Antibody Fv variants against a Bacillota N-acetyltransferase

The target is an N-acetyltransferase from Bacillota, or possibly one domain of it: MTYQLEENRILATDEHGTELGELNFTQNGDEWIITHVGVSVAARRKGLGGALVQKAVQYARDKHKKITPLCSFAVSEFANNPSYKSVLAE

The starting antibody Fv: VH: QVQLVQSGAEVKKPGASVKVSCKASGYTYTGRIMNWVRQAPRQGLEWMGMINSLFGTTRYAQKFKDRVTMTRDTSTSTVYMELSSLRSEDTAVYYCARPDQTQPNNGLEYWGQGTLVTVSS VL: DIVMTQTPLSLSVTPGQPASISCRSSESPGGLRLFGVPYWYLHKPGQPPQLLIYLAKNRFSGVPDRFSGSGSGTDFTLKISRVEAEDVGVYYCMQQLLEVRTFGGGTKVEIK

A model of the two together, with the target as the first chain:
């Protein structure tokens, strides 16, 4: 599983380059707004959606960005992971 | 460069279904999220739902969730919106619309030309 | 459900004069940060809607600087500093929350 940070997306791919999931975000200054988390049927129930949000938190922390979860999955992940509060936009 | 081309106008009777297509084209377009928005005569814009065309996942507005189905055909870069159990109140122009997921906004930047659906007895 | 309320329902503006359109969102019991923060669209007859402003204040590419957005909390405003004939149409605010989009009722802008 390879994760790529793009300007407005985190992409998860397998060893063959097949796209398995994505996290979309917009940028507003130093804020990333998570607008969508999508995973393929093959990658569902394997935690890829949660892993994508975790990667977004890691990238934001490293780049000194704050996150606003906007889509329902991201809101739920932030609610269920108190450690993500460190990058939660106020 | 991104273009959204919709199927043509339709006339339907109450109780029927309609399926509107939206084909995306553009050199760099990879098209994942497509939204459907309608406008009835003398009414405002009304969001109906969205589909992630890469993965086939959907989210529908509560008002339409029992009557709308959105699907896609990845081989033709086409998404479909099907609305069943049509009523006269469903007479509207139906638009597909999407953000540019490579840009720093989430606004509906690209819109199809609109498809008029007329429901009359 | 979020409700986006626009005022006024219509404006008749002398060319070159300013126009102001308000959008008020219902309050969220959950306190979500971007609850009700609008995008602004212009819908001209015979054309699809066009994006003007995203996330309350950011002009979309190609939008003239006479358009500006502002506001916070539940109250937001679109301003046109000098209305031109090409600005005629119906303006909509729209918010996005939990992948759901909700448009305001629209404000018709006309030249008198």
């Amino acid at each position: 599983m390879t994760y790529q940070l793009e300007e407005n997306r985190i992409l998860a791919t397998d060893e063959h380059g097949t796209e398995l999931g994505e996290l979309n975000f917009t940028q507003n200054g130093d804020e990333w707004i998570i607008t969508h988390v999508g995973v393929s049927v093959a990658a569902r129930r394997k935690g890829l959606g949660g892993a994508l949000v975790q990667k977004a938190v890691q990238y934001a922390r490293d780049k000194h960005k704050k996150i606003t979860p906007l889509c329902s999955f991201a809101v739920s992940e932030f609610a269920n992971n108190p450690s993500y509060k460190s990058v939660l936009a106020e | 460069q991104v273009q959204l081309v919709q199927s043509g106008a339709e006339v339907k009777k109450p109780g029927a279904s309609v399926k509107v297509s939206c084909k995306a084209s553009g050199y760099t377009y990879t098209g994942r999220i497509m939204n459907w928005v309608r406008q009835a005569p003398r009414q405002g814009l009304e969001w109906m739902g969205m589909i992630n065309s890469l993965f086939g996942t959907t989210r529908y507005a509560q008002k339409f969730k029992d009557r709308v189905t959105m699907t896609r055909d990845t081989s033709t870069s086409t998404v479909y919106m099907e609305l069943s159990s049509l009523r006269s109140e469903d007479t509207a122009v139906y638009y597909c619309a999407r953000p540019d997921q490579t840009q720093p906004n989430n606004g509906l930047e690209y819109w199809g030309q609109g498809t008029l659906v007329t429901v009359s007895s | 459900d979020i409700v986006m309320t626009q005022t006024p329902l219509s404006l008749s503006v002398t060319p070159g004069q300013p126009a102001s359109i308000s959008c008020r969102s219902s309050e969220s019991p959950g306190g979500l940060r971007l609850f009700g923060v609008p995008y602004w669209y212009l819908h001209k007859p015979g054309q699809p809607p066009q994006l003007l402003i995203y996330l309350a204040k950011n002009r979309f590419s190609g939008v003239p600087d006479r358009f500006s957005g502002s506001g916070s909390g539940t109250d937001f405003t679109l301003k046109i500093s000098r209305v031109e004939a090409e600005d005629v149409g119906v303006y909509y605010c729209m918010q996005q929350l939990l992948e759901v989009r909700t448009f305001g009722g629209g404000t018709k802008v006309e030249i008198k």

The site covers target strands around Glu22, Asn24 and His36 and extends to the loop and helix from Leu70 to Val75. Binder residues are marked HC (heavy chain) or LC (light chain), and unmarked residues belong to the target. Numbering is sequential along each chain. Nothing here is measured: structures and outcomes alike are computed predictions.

The first variant, HC Phe55 to Gln, has a loss as its predicted consequence for complex formation. In CDR-H2, the phenylalanine lies against Leu20 to Glu22 and Gly38 to Ser40. Glycines leave backbone exposed for a flat ring to cover, a job that flexible, polar glutamine probably does poorly. The variant cannot be placed reliably on the target.

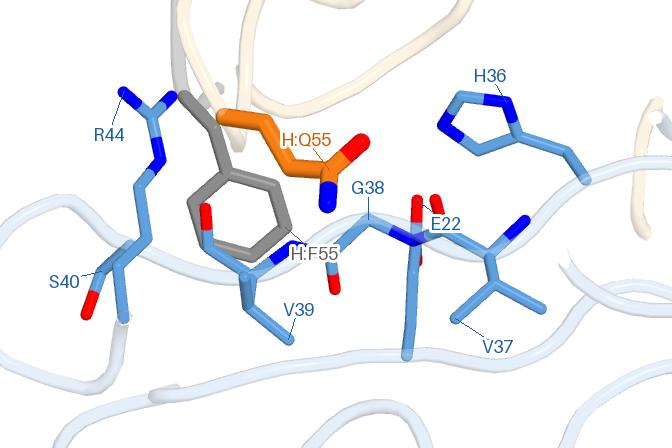
HC Phe55 to Gln, overlaid on the earlier pose near Glu22 and Gly38 to Ser40, with the old side chain gray, the new one orange and target residues blue. Only one of the repeated predictions is pictured each time, with dashes for its possible hydrogen bonds; the description keeps to bonds found in a majority of the models.

HC Phe55 to Met with LC Arg33 to Asn is predicted to be worse than the starting design. Methionine is hydrophobic but has no ring, while asparagine lacks the charge and reach with which LC Arg33 pairs with Glu31 and touches Ala89 and Glu90. No dependable pose emerges, and either substitution could be responsible.

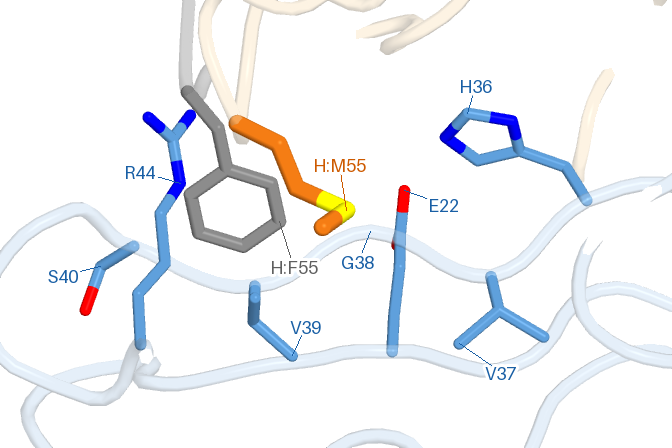
HC Phe55 to Met, overlaid on the earlier pose near Glu22, His36 and Gly38 to Ser40.

For HC Thr57 to Asn with HC Gln101 to Leu, the predicted outcome for target engagement is a large improvement. In CDR-H3, the glutamine's hydrogen bond to Asn24 gives way to leucine packing against Asn8, Asn24 and Thr26, plus a backbone hydrogen bond to Asn8. HC Asn57 only grazes Gly38, Val39 and Arg44, where threonine grazed Arg44, and LC Leu98 loses its backbone bond to Leu70. The contacts suggest leucine contributes more, but the effects are not separated. Both substitutions carry forward in the best design so far.

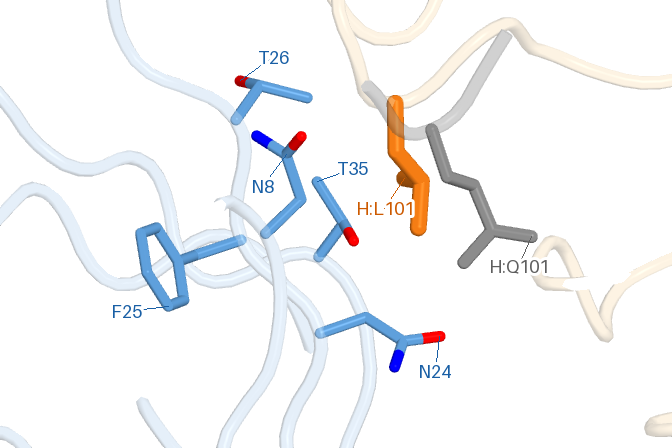
HC Gln101 to Leu beside Asn8, Asn24 and Thr26, with the old binder overlaid on the new pose.

With HC Pro104 to Leu and HC Asn106 to Leu, predicted binding weakens. HC position 104 trades Asn28 for Ile33, and HC position 106 keeps Thr35 but loses Leu70. HC Asn57 gains a hydrogen bond to His36, but HC Leu101 leaves Asn8 and LC Leu32 leaves Val75. The added hydrophobic surface apparently does not repay the disturbance to CDR-H3.

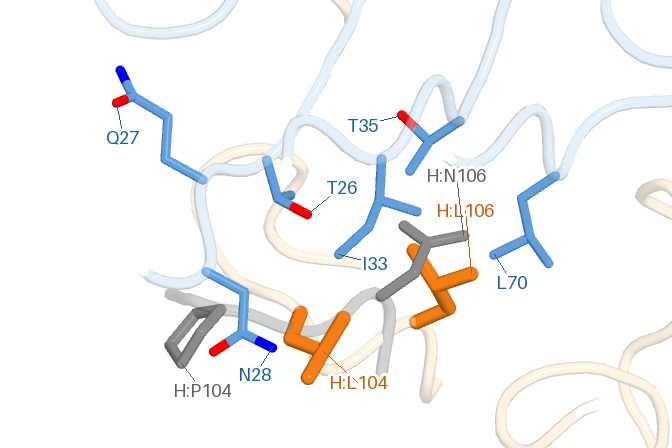
HC Pro104 to Leu and HC Asn106 to Leu near Asn28, Ile33, Thr35 and Leu70.

HC Gln103 to Thr with HC Asn106 to Gly is expected to leave the binder holding the target far less tightly. Threonine gives up only a faint contact with Thr26, whereas glycine forfeits the packing against Thr35 and Leu70. HC Leu101 also loses Asn8 and Asn24, perhaps because the loop becomes more flexible. Contacts gained elsewhere with His36, Asn28 and Leu70 do not compensate.

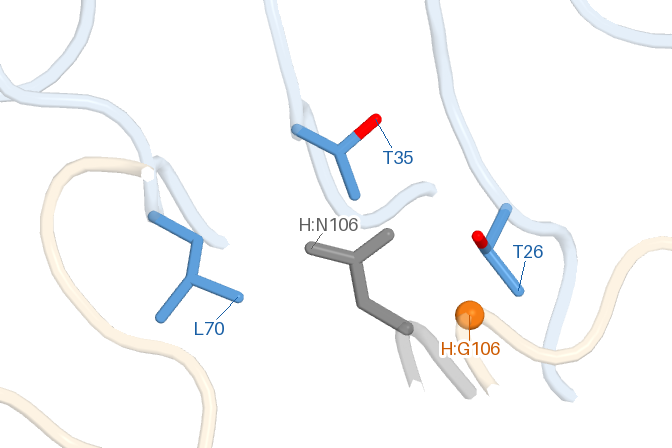
HC Asn106 to Gly near Thr26, Thr35 and Leu70.

Against the best design so far, HC Gln103 to Tyr with LC Glu99 to His is predicted to be far worse. HC Gln103 merely brushes Thr26, but LC Glu99 in CDR-L3 rests against Cys71 and hydrogen bonds to the backbone and side chain of Ser72. Losing that carboxylate is a plausible cause, though the variant has no reliable pose and tyrosine's bulk may also matter.

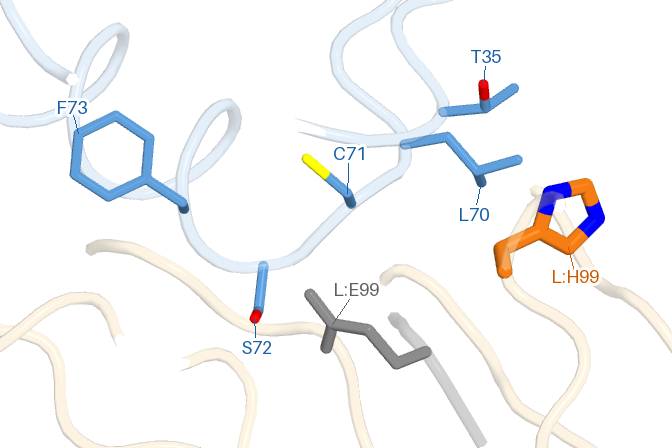
LC Glu99 to His near Leu70, Cys71, Ser72 and Phe73.

HC Asn52 to Phe brings a large predicted loss in complex formation, leaving no well-defined pose. This CDR-H2 asparagine hydrogen bonds to Glu22 and His36 and sits against the histidine. A phenyl ring cannot supply those bonds and needs more room, so the position appears to call for a compact polar side chain.

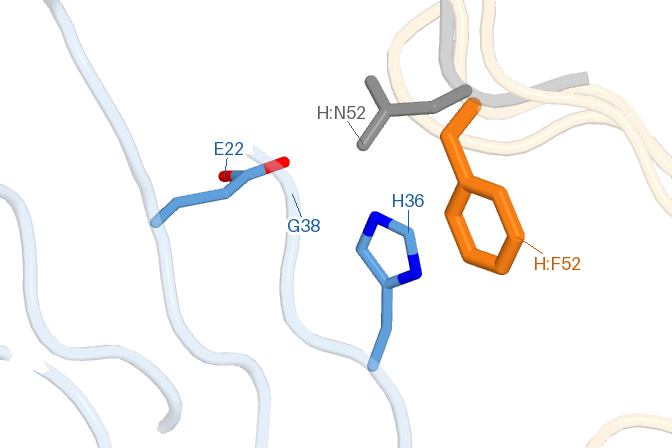
HC Asn52 to Phe near Glu22, His36 and Gly38.

For HC Phe55 to Ile with HC Asn57 to Phe, the computed outcome is a large loss of engagement. Branched isoleucine replaces the ring spanning Glu19 to Glu22 and Gly38 to Ser40, and a ring appears where asparagine made only glancing contact. The new ring seemingly cannot stand in for the old, although the pose is too uncertain to show why.

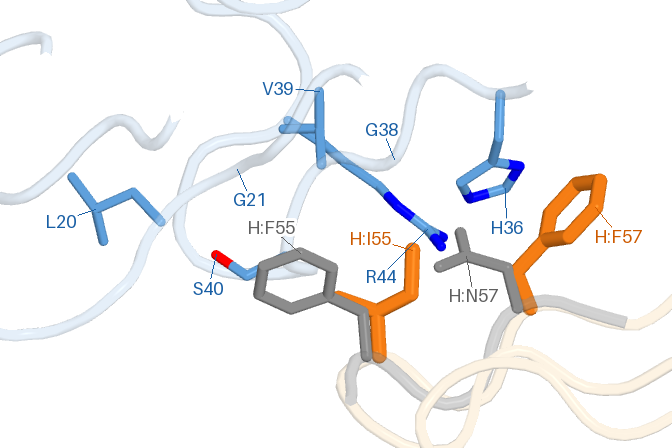
HC Phe55 to Ile and HC Asn57 to Phe near Leu20, Gly21, Gly38, Val39 and Arg44.

With HC Pro104 to Leu and HC Asn105 to Gln, modelled binding weakens greatly. Proline's packing against Asn28 becomes a scatter of light contacts with Glu7, Asn8, Thr26 and Gln27, while HC position 105 skims Thr26 as before. LC Leu34 loses Thr68, and LC Leu98 regains its backbone bond to Leu70. Proline's restricted backbone may help hold CDR-H3 in a useful shape.

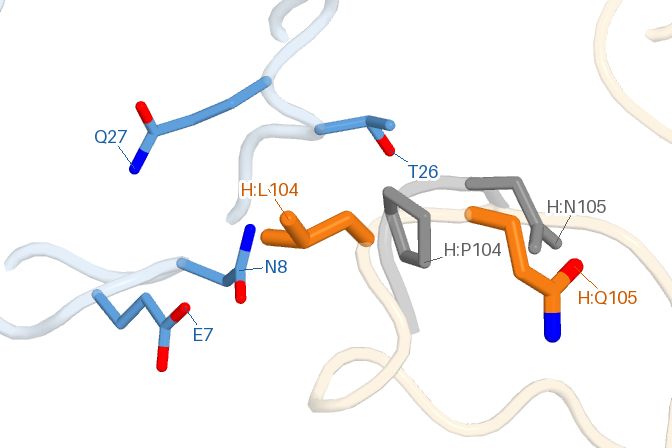
HC Pro104 to Leu and HC Asn105 to Gln near Glu7, Asn8, Thr26 and Gln27, with the old binder overlaid on the new pose.

HC Leu101 to His with HC Asn106 to Gln is expected to leave the target bound far less tightly. Histidine retains only a trace of contact with Asn8, without leucine's packing against Asn24 and Thr26, and glutamine sits loosely by Thr26, Thr35 and Leu70. The binder shifts, and LC Gln96 loses Leu70. Either larger side chain could be a poor fit.

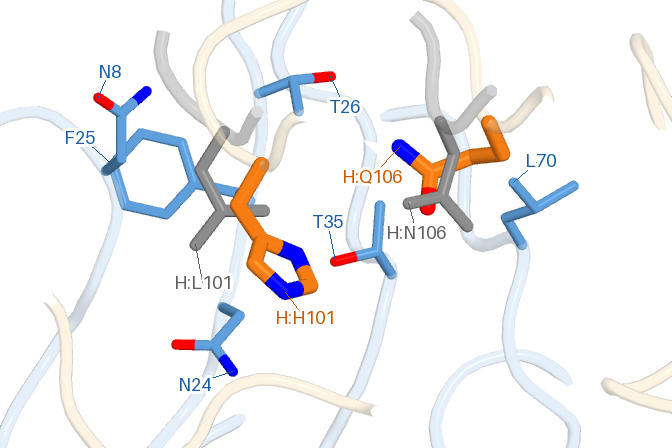
HC Leu101 to His and HC Asn106 to Gln near Asn8, Asn24, Thr26, Thr35 and Leu70.

HC Leu101 to Ile with HC Thr102 to Ile is computed to be far worse than the best design so far. HC Ile101 keeps none of leucine's steady contacts, HC position 102 grazes Glu7 instead of Asn8, and HC Pro104 loses Asn28. Isoleucine branches nearer the backbone than leucine, so shape may matter here as well as hydrophobicity.

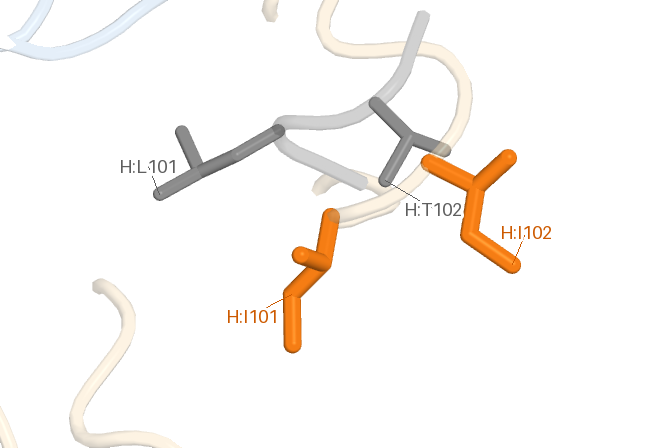
HC Leu101 to Ile and HC Thr102 to Ile, with the old binder overlaid on the new pose and no target residue close enough to draw.

HC Arg59 to Asn with HC Thr102 to Ile causes a large predicted loss in complex formation. The original residues only brush Ser72 and Asn8, respectively, and their replacements make no lasting contact. Those small changes hardly explain the result. The effect may be indirect, since HC Asn52 loses its packing against His36 and HC Leu101 loses Asn8.

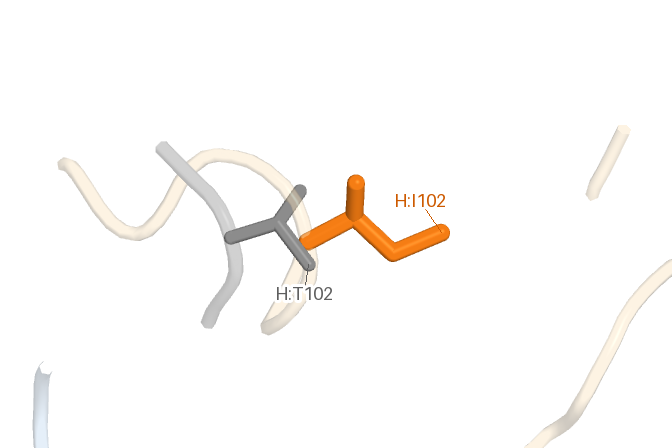
HC Thr102 to Ile, with the old binder overlaid on the new pose and no target residue within drawing range.

For HC Arg32 to Lys with LC Glu99 to Asn, the predicted outcome is a large loss of engagement, with no trustworthy pose. Lysine preserves the positive charge near Arg9, so any repulsion there probably remains. Asparagine replaces the glutamate bonded to Ser72 with a shorter, neutral group. The lost charge may matter, but this pair does not isolate it.

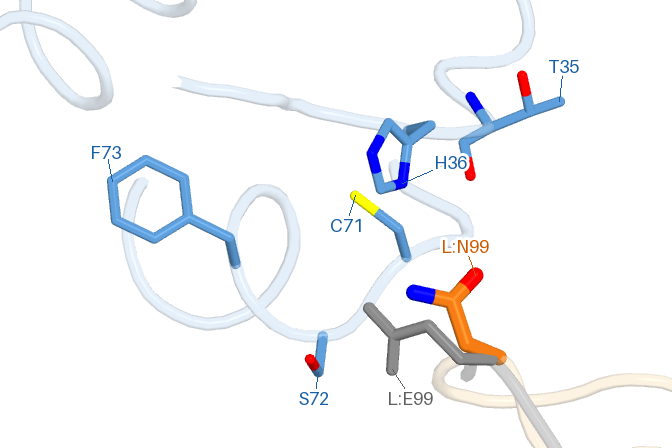
LC Glu99 to Asn near Cys71, Ser72 and Phe73.

With HC Leu101 to Asp, predicted binding weakens sharply. The pose changes, and aspartate lies against Ser72, away from Asn8, Asn24 and Thr26. HC Asn52 loses its packing against His36, and HC Phe55 loses Val39 and Ser40. A likely reason is that leucine's patch offers too little to offset stripping water from a carboxylate.

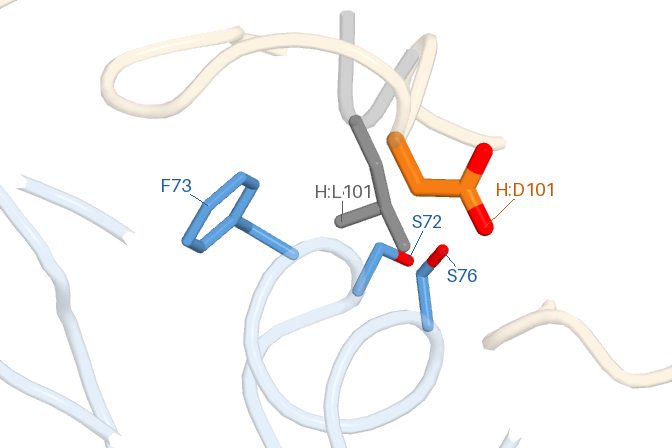
HC Leu101 to Asp near Ser72, Phe73 and Ser76, with the old binder overlaid on the new pose.

HC Leu101 to Ile with LC Phe35 to Tyr is expected to give a much looser hold on the target. Isoleucine reaches Asn8 and Asn24 this time, but lacks the Thr26 contact and the backbone hydrogen bond. Tyrosine meets Leu70 as phenylalanine did, while LC Gln96 loses it. This again suggests a preference for leucine's shape, without excluding a cost from the new hydroxyl.

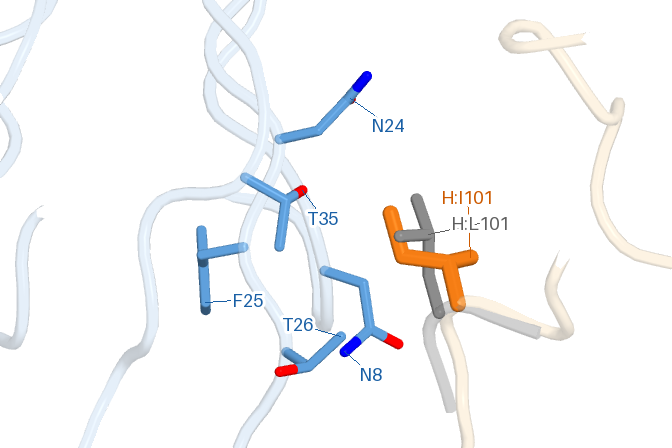
HC Leu101 to Ile near Asn8, Asn24 and Thr26.

Compared with the best design so far, LC Glu99 to Asp is predicted to be better. Aspartate still lies against Ser72 and hydrogen bonds to its backbone and side chain, although the Cys71 contact goes and LC Leu32 loses Val75. No added contact explains the gain. Perhaps the shorter side chain makes the same bonds with less flexibility to give up. This substitution carries forward.

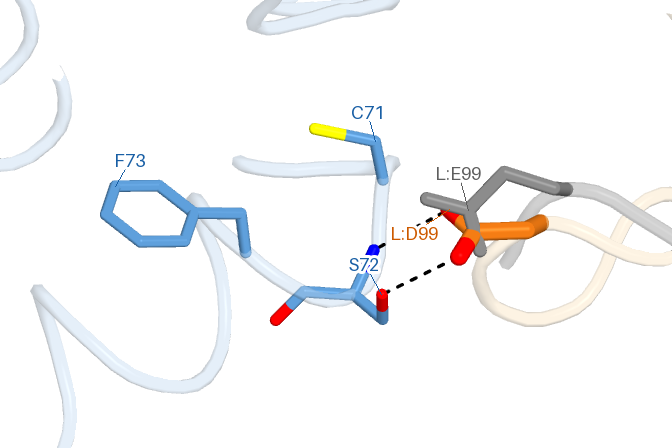
LC Glu99 to Asp near Cys71, Ser72 and Phe73.

HC Asn57 to Leu with LC Leu55 to Val brings a large computed loss in complex formation. In the best design so far, HC Asn57 hydrogen bonds to the backbone of Val39, and leucine exchanges this for packing against Gly38 and Arg44. Valine settles against Asn28 and Ile33, where LC Leu55 only grazed Asn28. The binder shifts and gains some CDR-H3 contacts, but HC Phe55 loses Glu19, HC Leu101 loses Thr26 and HC Pro104 loses Asn28. The new packing seems to come at the expense of the overall fit.

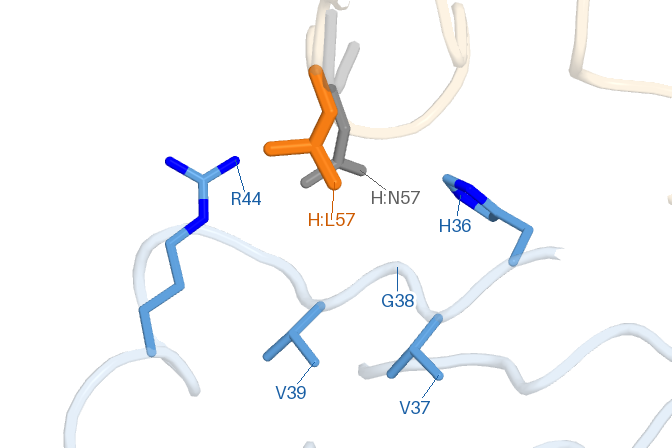
HC Asn57 to Leu near Gly38, Val39 and Arg44.

For HC Pro104 to Val with LC Phe35 to Arg, the modelled outcome is a large loss of engagement. Valine gives up Asn28 and only skims Asn8, Thr26 and Gln27. Arginine just reaches Leu70, replacing a ring that now has no steady contact. HC Leu101 loses Asn8 and Asn24, and LC gains at Asn28 and Leu70 do not make up for it. This again fits a shaping role for proline.

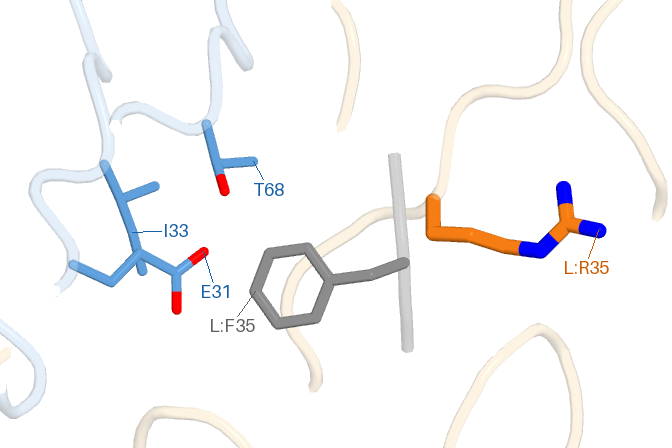
LC Phe35 to Arg near Glu31, Ile33 and Thr68.

The best design overall carries HC Thr57 to Asn, HC Gln101 to Leu and LC Glu99 to Asp. It is predicted to be far better than the start, and its interface is modelled with confidence.

The final sequences: VH: QVQLVQSGAEVKKPGASVKVSCKASGYTYTGRIMNWVRQAPRQGLEWMGMINSLFGNTRYAQKFKDRVTMTRDTSTSTVYMELSSLRSEDTAVYYCARPDLTQPNNGLEYWGQGTLVTVSS VL: DIVMTQTPLSLSVTPGQPASISCRSSESPGGLRLFGVPYWYLHKPGQPPQLLIYLAKNRFSGVPDRFSGSGSGTDFTLKISRVEAEDVGVYYCMQQLLDVRTFGGGTKVEIK

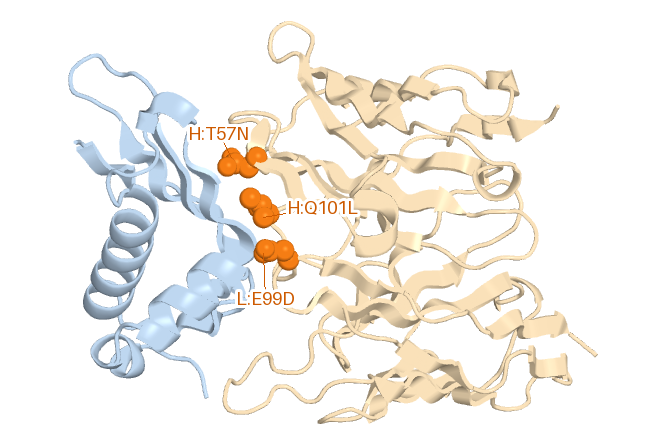
The whole final complex, with the target pale blue, the binder pale orange and side chains that differ from the start as orange spheres.

The predictions favor an interface carried by CDR-H2, CDR-H3 and CDR-L3. In CDR-H2, they favor a flat aromatic ring at HC 55 over Gly21 and Gly38, and small polar amides at HC 52 and HC 57, bonding to Glu22, His36 and the Val39 backbone. In CDR-H3, they favor leucine at HC 101 against Asn8, Asn24 and Thr26, supported by HC Pro104 at Asn28 and HC Asn106 at Thr35 and Leu70. In CDR-L3, they favor a short acidic side chain at LC 99 facing Ser72, alongside LC Gln96 on Leu70 and LC Leu98 on Ser72 and Val75. HC Ile33 against His36 and the salt bridge from LC Arg33 to Glu31 complete the interface.

The clearest things to avoid, each from a single substitution, are glutamine at HC 55, phenylalanine at HC 52 and aspartate at HC 101. With less certain attribution, paired substitutions also argue against isoleucine at HC 101 or HC 102, replacing HC Pro104 or HC Asn106, large hydrophobic residues at HC 57, and removing the carboxylate at LC 99. Extra packing is not favored when it displaces the contacts these loops already make.